# Recognition of an HxlR-type protein by a helical minibinder

An HTH hxlR-type domain-containing protein from Actinomycetes poses a mixed chemical problem. Its site combines nonpolar helical surfaces, loops with exposed backbone groups, and scattered charges, so a partner must cover the hydrocarbon without stranding polar atoms away from water.

Target sequence: MISPLPRDLFDPACPSNATPFQIGDKWAGMVLVCLEEGPRRFSELRVPLHRVSAKVLAETLRALERDGMVTRTAYDEVPPRVDYALTPLGRTLFPAMDACRAWAAEHLTEVLDARDDYARRGA

Starting minibinder, 67 residues: SKKSPLEILVEEMHLLGYGYSILETGLILAQGDLREKAKSEEKKKQIDEIFKELYEELAKMFQELRQ

This is the structural model for those sequences.
């Protein structure tokens, strides 16, 4: 039993339009985060990824499946259910993401404090 | 000797695109973490500005790696 994905998971930012990479790669990190706690349906992924068109999200998932990062499982149900889930290979991408997140969260307050101190001195 | 986290990510993915997206997503989540703790709109603006600098530098770094 996993938590619903919040709509504001990636607020306030959107991936940069200046990215040097193809559209399918642009959203890959966010999709992987959405799958971290367990399998999700396409419609569940659309909640935090509401700025991504259905076509682009489907293309991103297809590329991740092609590359072995995500599995797609279709169940014989009425109505049919499709789940997307991380593979063990897909999970290997998180250590670098987590290190970047931790560094920024820990050290950027120090940079901001230094900038405030400098501004107080009138320099 | 051991490879840096960035070098490992690039080799495992075979594509620089995943490396960029993964690191950018980490920064996006950190920006949210810091904004959650911020006590004023002025602090939130400061946070947003420093992250904009980081996104620009990250993109520049990965463009250099592709060459």
């Amino acid at each position: 039993m996993i938590s619903p994905l919040p709509r504001d998971l990636f607020d306030p930012a959107c991936p940069s339009n200046a990215t040097p990479f193809q559209i399918g790669d642009k959203w890959a990190g966010m999709v992987l985060v959405c799958l971290e706690e367990g399998p999700r349906r396409f419609s569940e992924l659309r909640v935090p990824l509401h700025r991504v068109s259905a076509k682009v999200l489907a293309e991103t998932l297809r590329a991740l499946e092609r590359d072995g990062m995500v599995t797609r499982t279709a169940y014989d149900e009425v109505p049919p259910r499709v789940d997307y889930a991380l593979t063990p290979l897909g999970r290997t991408l998180f250590p670098a993401m987590d290190a970047c997140r931790a560094w920024a969260a820990e050290h950027l307050t120090e940079v901001l404090d230094a900038r405030d101190d400098y501004a107080r001195r009138g320099a | 000797s051991k490879k840096s986290p960035l070098e490992i990510l690039v080799e495992e993915m075979h594509l620089l695109g995943y490396g960029y997206s993964i690191l950018e997503t980490g920064l996006i989540l950190a920006q949210g973490d810091l904004r959650e703790k911020a006590k004023s709109e002025e602090k939130k603006k400061q946070i947003d500005e420093i992250f904009k600098e980081l996104y620009e530098e990250l993109a520049k770094m990965f463009q250099e790696l592709r060459q």

The complexes described are computer models, and every outcome is predicted from them rather than measured. Each trial mutates the incumbent, the best design so far. Residues belong to the binder unless identified as the target's.

Trial 1. Ser21Trp replaces a helix 2 serine that hydrogen-bonds to the backbone of target Asp25, Lys26, Ala28 and Gly29. The variant is a far poorer predicted binder. Tryptophan rests against target Asp25 and Ala28 but keeps only the bond to Asp25, and nearby Thr25 loses its bond to the target backbone. The indole is probably too bulky for this polar niche.

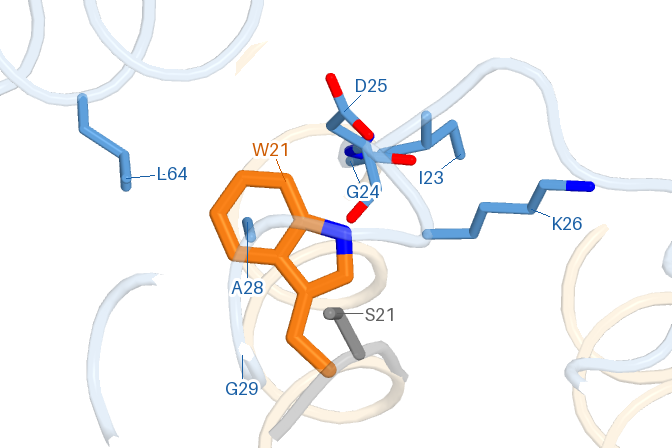
Ser21Trp near target Asp25, Lys26, Ala28 and Gly29, with the old side chain gray, the new one orange and target residues blue. These views use one predicted model apiece and draw its polar contacts as dashes; some don't hold up in repeat predictions, and the text doesn't count them.

Trial 2. Gln46Asn shortens a helix 3 amide that grazes target Leu112 and Asp116. This is expected to hurt. Asparagine grazes the same pair, while distant Phe62 and Gln63 lose target Phe21 and Pro20, respectively. The local contacts do not explain the penalty.

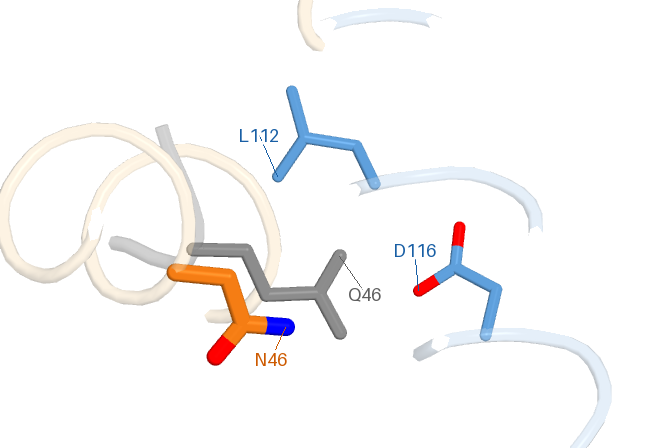
Gln46Asn beside target Leu112 and Asp116.

Trial 3. Gly26Met adds a side chain where helix 2 lightly meets target Met97 and Arg101. The mutation is predicted to be severely damaging. Methionine contacts target Met97, but Ile22, Thr25 and Leu27 lose target Leu93, Met97 and Cys100, respectively. Glycine seems to permit a close approach that added bulk prevents.

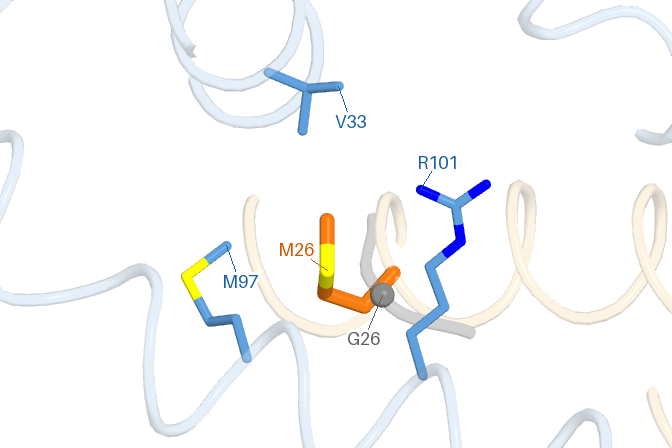
Gly26Met among target Val33, Met97 and Arg101.

Trial 4. Gly26Arg + Ile28Val + Leu29Phe + Ala30Met alters a stretch of helix 2 that covers target Phe10, Ala13, Val33 and Arg101. The result is a much poorer predicted binder. No reliable bound arrangement emerges; crowding at position 26 is plausible, but its share cannot be separated.

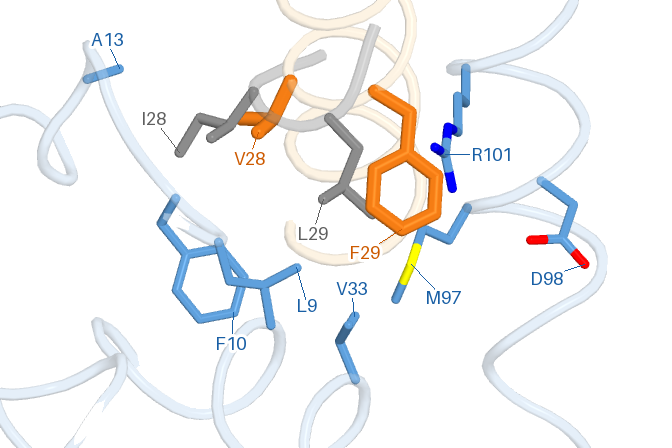
Leu29Phe and Ile28Val, overlaid on the incumbent's pose, near target Phe10, Ala13 and Val33.

Trial 5. Glu12Asp + Tyr18Phe + Ile22Leu + Gln46Glu makes four conservative changes. Tyr18 touches target Ala28, Leu64 and Met69 and hydrogen-bonds to target Asp67, Ile22 meets target Leu93 and Met97, and the other two make little or no contact. Together they are expected to hurt greatly. The binder cannot be placed with confidence, leaving the cause unresolved.

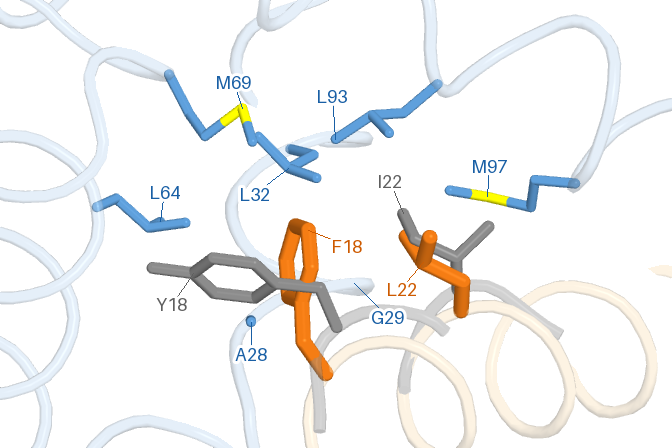
Tyr18Phe and Ile22Leu with target Leu64, Met69, Leu93 and Met97.

Trial 6. Tyr20Pro exchanges a residue early in helix 2 that lies against target Thr19 and Phe21. This variant is a far better predicted binder and becomes the incumbent. Proline keeps both contacts, and helix 1 joins the interface, with Pro5 and Leu6 on target Trp103 and Leu9 on target Ala99, although Tyr18 loses its hydrogen bond. Proline often suits a helix's first turn, and its rigidity may settle the binder into this broader fit.

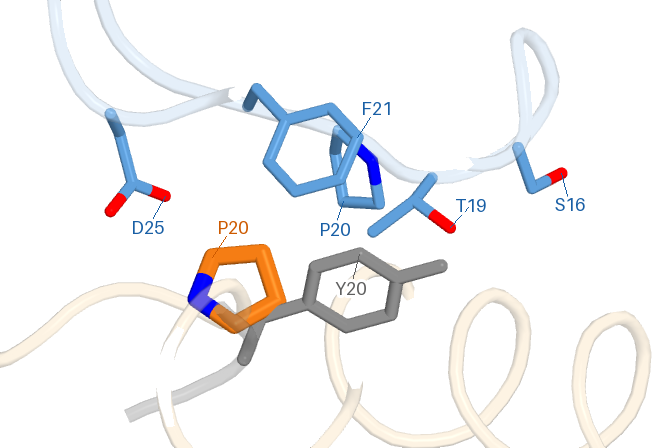
Tyr20Pro beside target Thr19, Pro20 and Phe21.

Trial 7. Thr25Met + Arg35Trp + Phe51Leu + Leu54Val removes a threonine bonded to the backbone of target Met30, along with side chains touching target Pro12, Trp103, Ala104 and Leu108. The set is predicted to be highly damaging. The binder shifts, the hydrogen bond disappears, and the smaller residues at 51 and 54 lose target Ala104 and Trp103. Both polar and nonpolar losses may contribute.

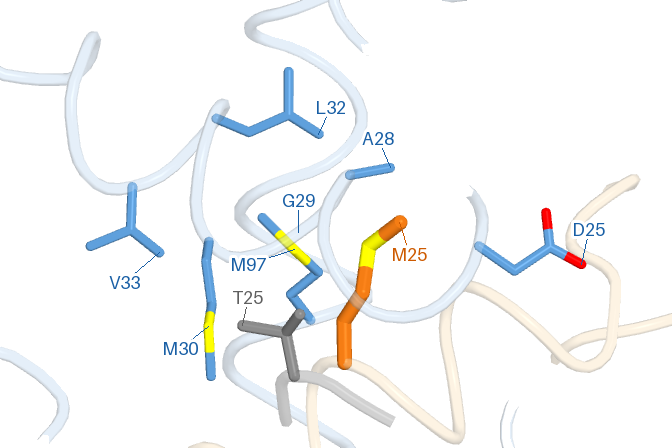
Thr25Met near target Gly29, Met30 and Met97.

Trial 8. Leu6Pro + Met13Phe + Gln31Phe + Asp33Tyr replaces a leucine on target Trp103, two marginal contacts, and an aspartate paired with target Arg101. The variant is a far poorer predicted binder, with no dependable placement. Losing the salt bridge, straining helix 1 with proline, or adding three aromatic rings could each be responsible.

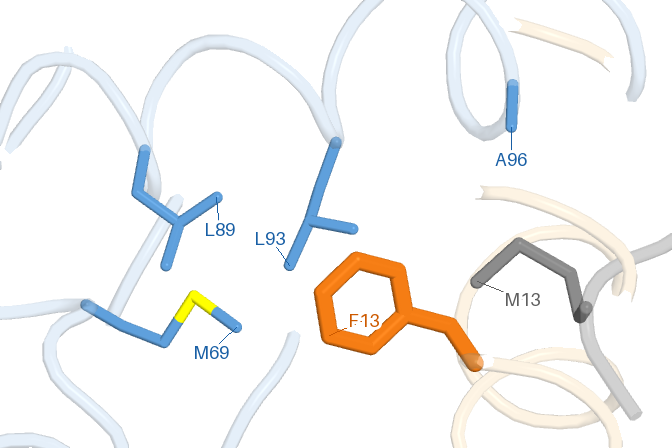
Met13Phe, overlaid on the incumbent's pose, near target Leu93 and Ala96.

Trial 9. Tyr18Asn + Ile22Leu + Leu27Gln + Leu34Val changes helix 2 residues that cover target Met69, Leu93, Met97, Cys100 and Ala105. This is expected to hurt badly. Modelling yields no trustworthy complex, though polar amides plausibly match this nonpolar strip poorly.

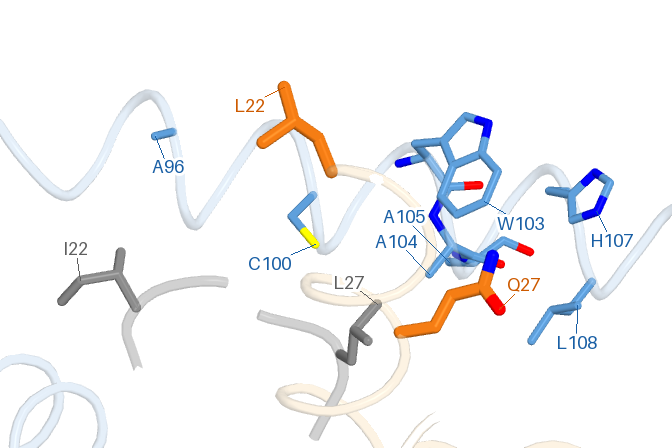
Ile22Leu and Leu27Gln, superimposed on the incumbent's pose, with target Ala96, Cys100 and Trp103.

Trial 10. Gln46Glu places a charge on a side chain that just reaches target Leu112. It is predicted to be tolerated, with essentially no change, and is not retained. Glutamate sits more fully against that leucine but approaches target Asp116, so better packing and charge repulsion may cancel.

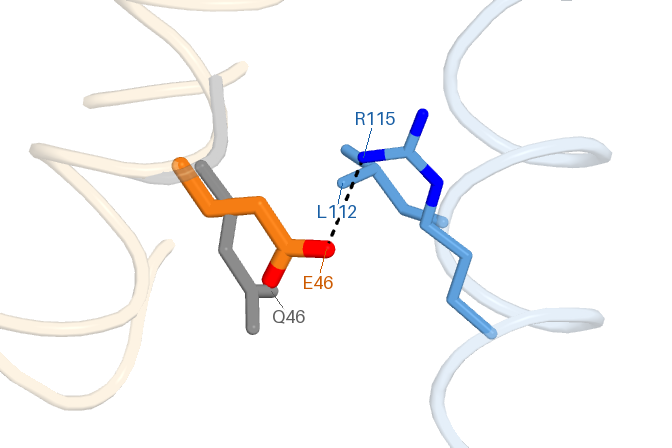
Gln46Glu beside target Leu112 and Arg115.

Trial 11. Leu9Met + Glu24Asn + Gln31Val + Ile50Val spans all three helices. Leu9 touches target Ala96, Ala99 and Cys100; Glu24 hydrogen-bonds to target Ser16 and Thr19; Gln31 skims target Pro12 and Ala13; and Ile50 meets target Leu108, Val111 and Arg115. Predicted binding is about unchanged, and the incumbent stays. In a shifted pose, Met9 reaches target Trp103 and Asn24 bonds to the backbone of target Lys26, while binder Pro20 leaves target Thr19 and Phe21. Gains apparently balance losses.

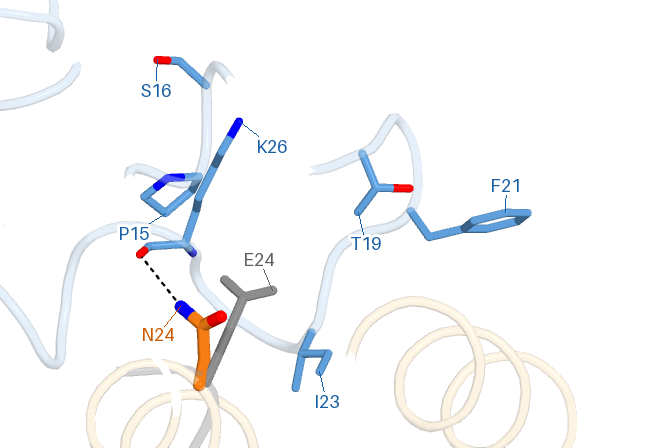
Glu24Asn among target Ser16, Thr19, Ile23 and Lys26.

Trial 12. Leu6Val + Gly26Tyr + Leu29Met + Ala30Arg alters a contact with target Trp103 and three positions around target Arg101. The combination is predicted to be very damaging, and its bound geometry is uncertain. Bulk at 26 is again suspect, as is a new positive charge near the target's arginine.

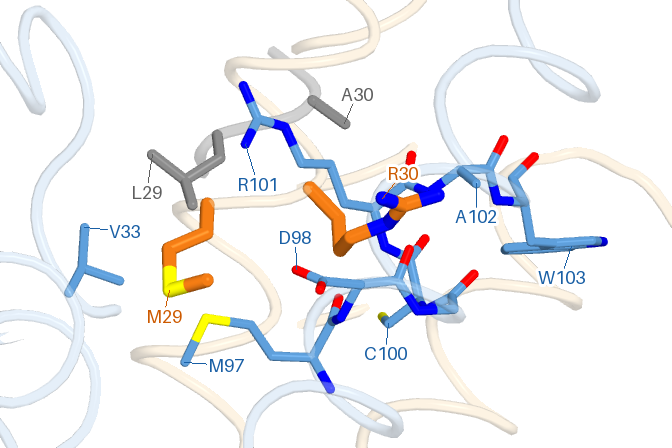
Leu29Met and Ala30Arg, overlaid on the incumbent's pose, near target Val33, Met97 and Arg101.

Trial 13. Tyr18Met + Ser21Trp + Thr25His + Phe51Met replaces two small hydroxyl residues bonded to the target backbone, plus rings touching target Met69, Leu93, Ala104 and Leu108. A much poorer predicted binder results. It finds no convincing pose, possibly because large rings at 21 and 25 obstruct the backbone contacts.

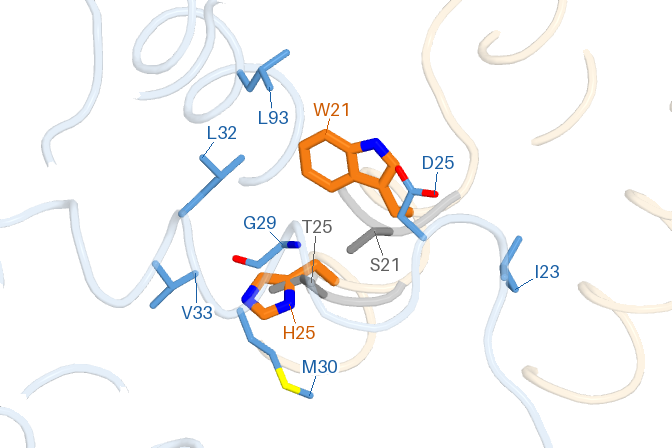
Ser21Trp and Thr25His near target Asp25, Gly29 and Met30.

Trial 14. Leu9Met + Leu16Asn + Gln46Glu + Ile50Val changes the leucine on target Ala96, Ala99 and Cys100, a loop leucine now lacking steady contact, and two residues facing the target helix from Leu108 to Arg115. The set is predicted to be advantageous and is carried forward. Met9 trades target Ala96 for Trp103, Asn16 brushes target Leu93, and Glu46 and Val50 both engage target Leu112. Met13 and Tyr18 also gain contacts. Broader packing may explain the benefit, but no single mutation can be credited.

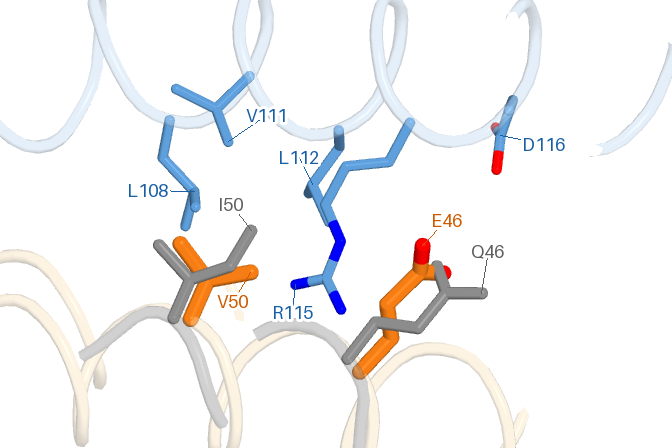
Ile50Val and Gln46Glu with target Leu108, Leu112 and Asp116.

Trial 15. Tyr18Asn removes a ring that now touches target Asp25, Ala28, Leu64, Met69 and Leu93 and hydrogen-bonds to target Asp67. The variant is neither a better nor a poorer predicted binder, so tyrosine remains. Asparagine instead bonds to target Asp25, against which Ser21 also settles. These contacts may compensate, or the ring may contribute less than its footprint suggests.

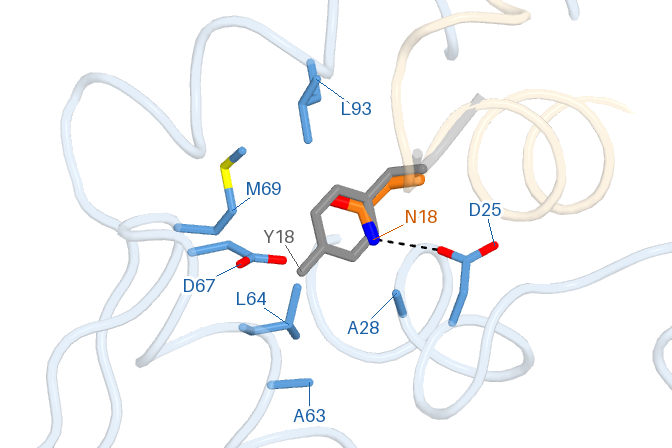
Tyr18Asn among target Asp25, Leu64, Asp67 and Met69.

Trial 16. Leu6Trp + Lys37Ala + Val50Arg + Gln63Glu affects Leu6 on target Trp103, an unengaged lysine, Val50 on target Leu108 and Leu112, and Gln63, bonded to the backbone of target Ala18. The mutations are expected to hurt substantially. Trp6 adds target Cys100, but Met9 loses target Trp103, Arg50 approaches target Arg115, and Glu63 lacks the backbone bond. Repulsion and lost contacts probably outweigh the added surface.

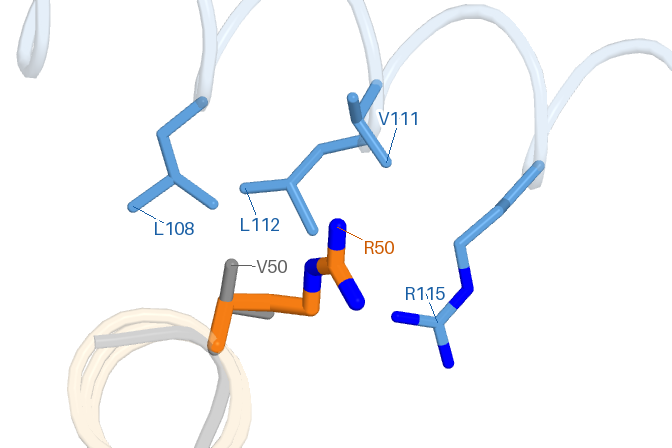
Val50Arg beside target Leu108, Leu112 and Arg115.

The best design overall comes from trial 14. It carries Leu9Met + Leu16Asn + Tyr20Pro + Gln46Glu + Ile50Val, has a confidently modelled interface, and is a far better predicted binder than the starting design.

Final sequence: SKKSPLEIMVEEMHLNGYGPSILETGLILAQGDLREKAKSEEKKKEIDEVFKELYEELAKMFQELRQ

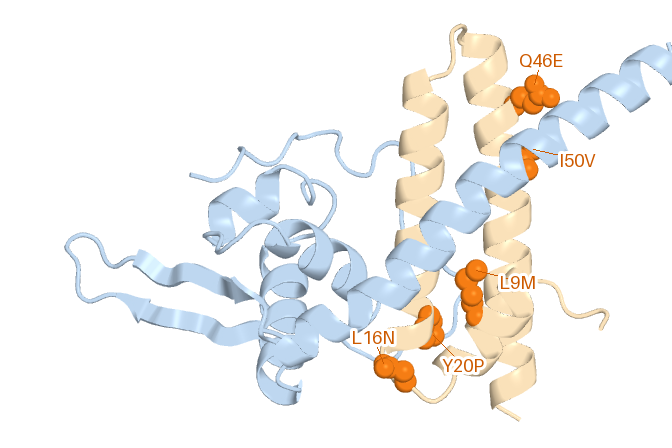
The final complex, with the target pale blue, the binder pale orange and side chains differing from the start as orange spheres.

The predictions favor a closely seated helix 2: proline at 20, small hydroxyl side chains at 21 and 25 for the target backbone, and glycine at 26. In the models, aliphatic residues at 22, 23 and 27 to 29 cover nonpolar surface including target Phe10, Met97 and Cys100, and Asp33 pairs with target Arg101. On the flanks, nonpolar residues at 5, 6, 9 and 54 surround target Trp103, while 50 and 51 cover target Leu108. Of these preferences, only those at 20, 21 and 26 rest on single mutations.

Position 18 accepts tyrosine or asparagine, and position 46 accepts glutamine or glutamate more readily than the shorter asparagine. The predictions disfavor bulk at 21 and 26 and, less certainly, a large residue at 25, loss of the salt bridge, or positive charge facing target Arg101 or Arg115.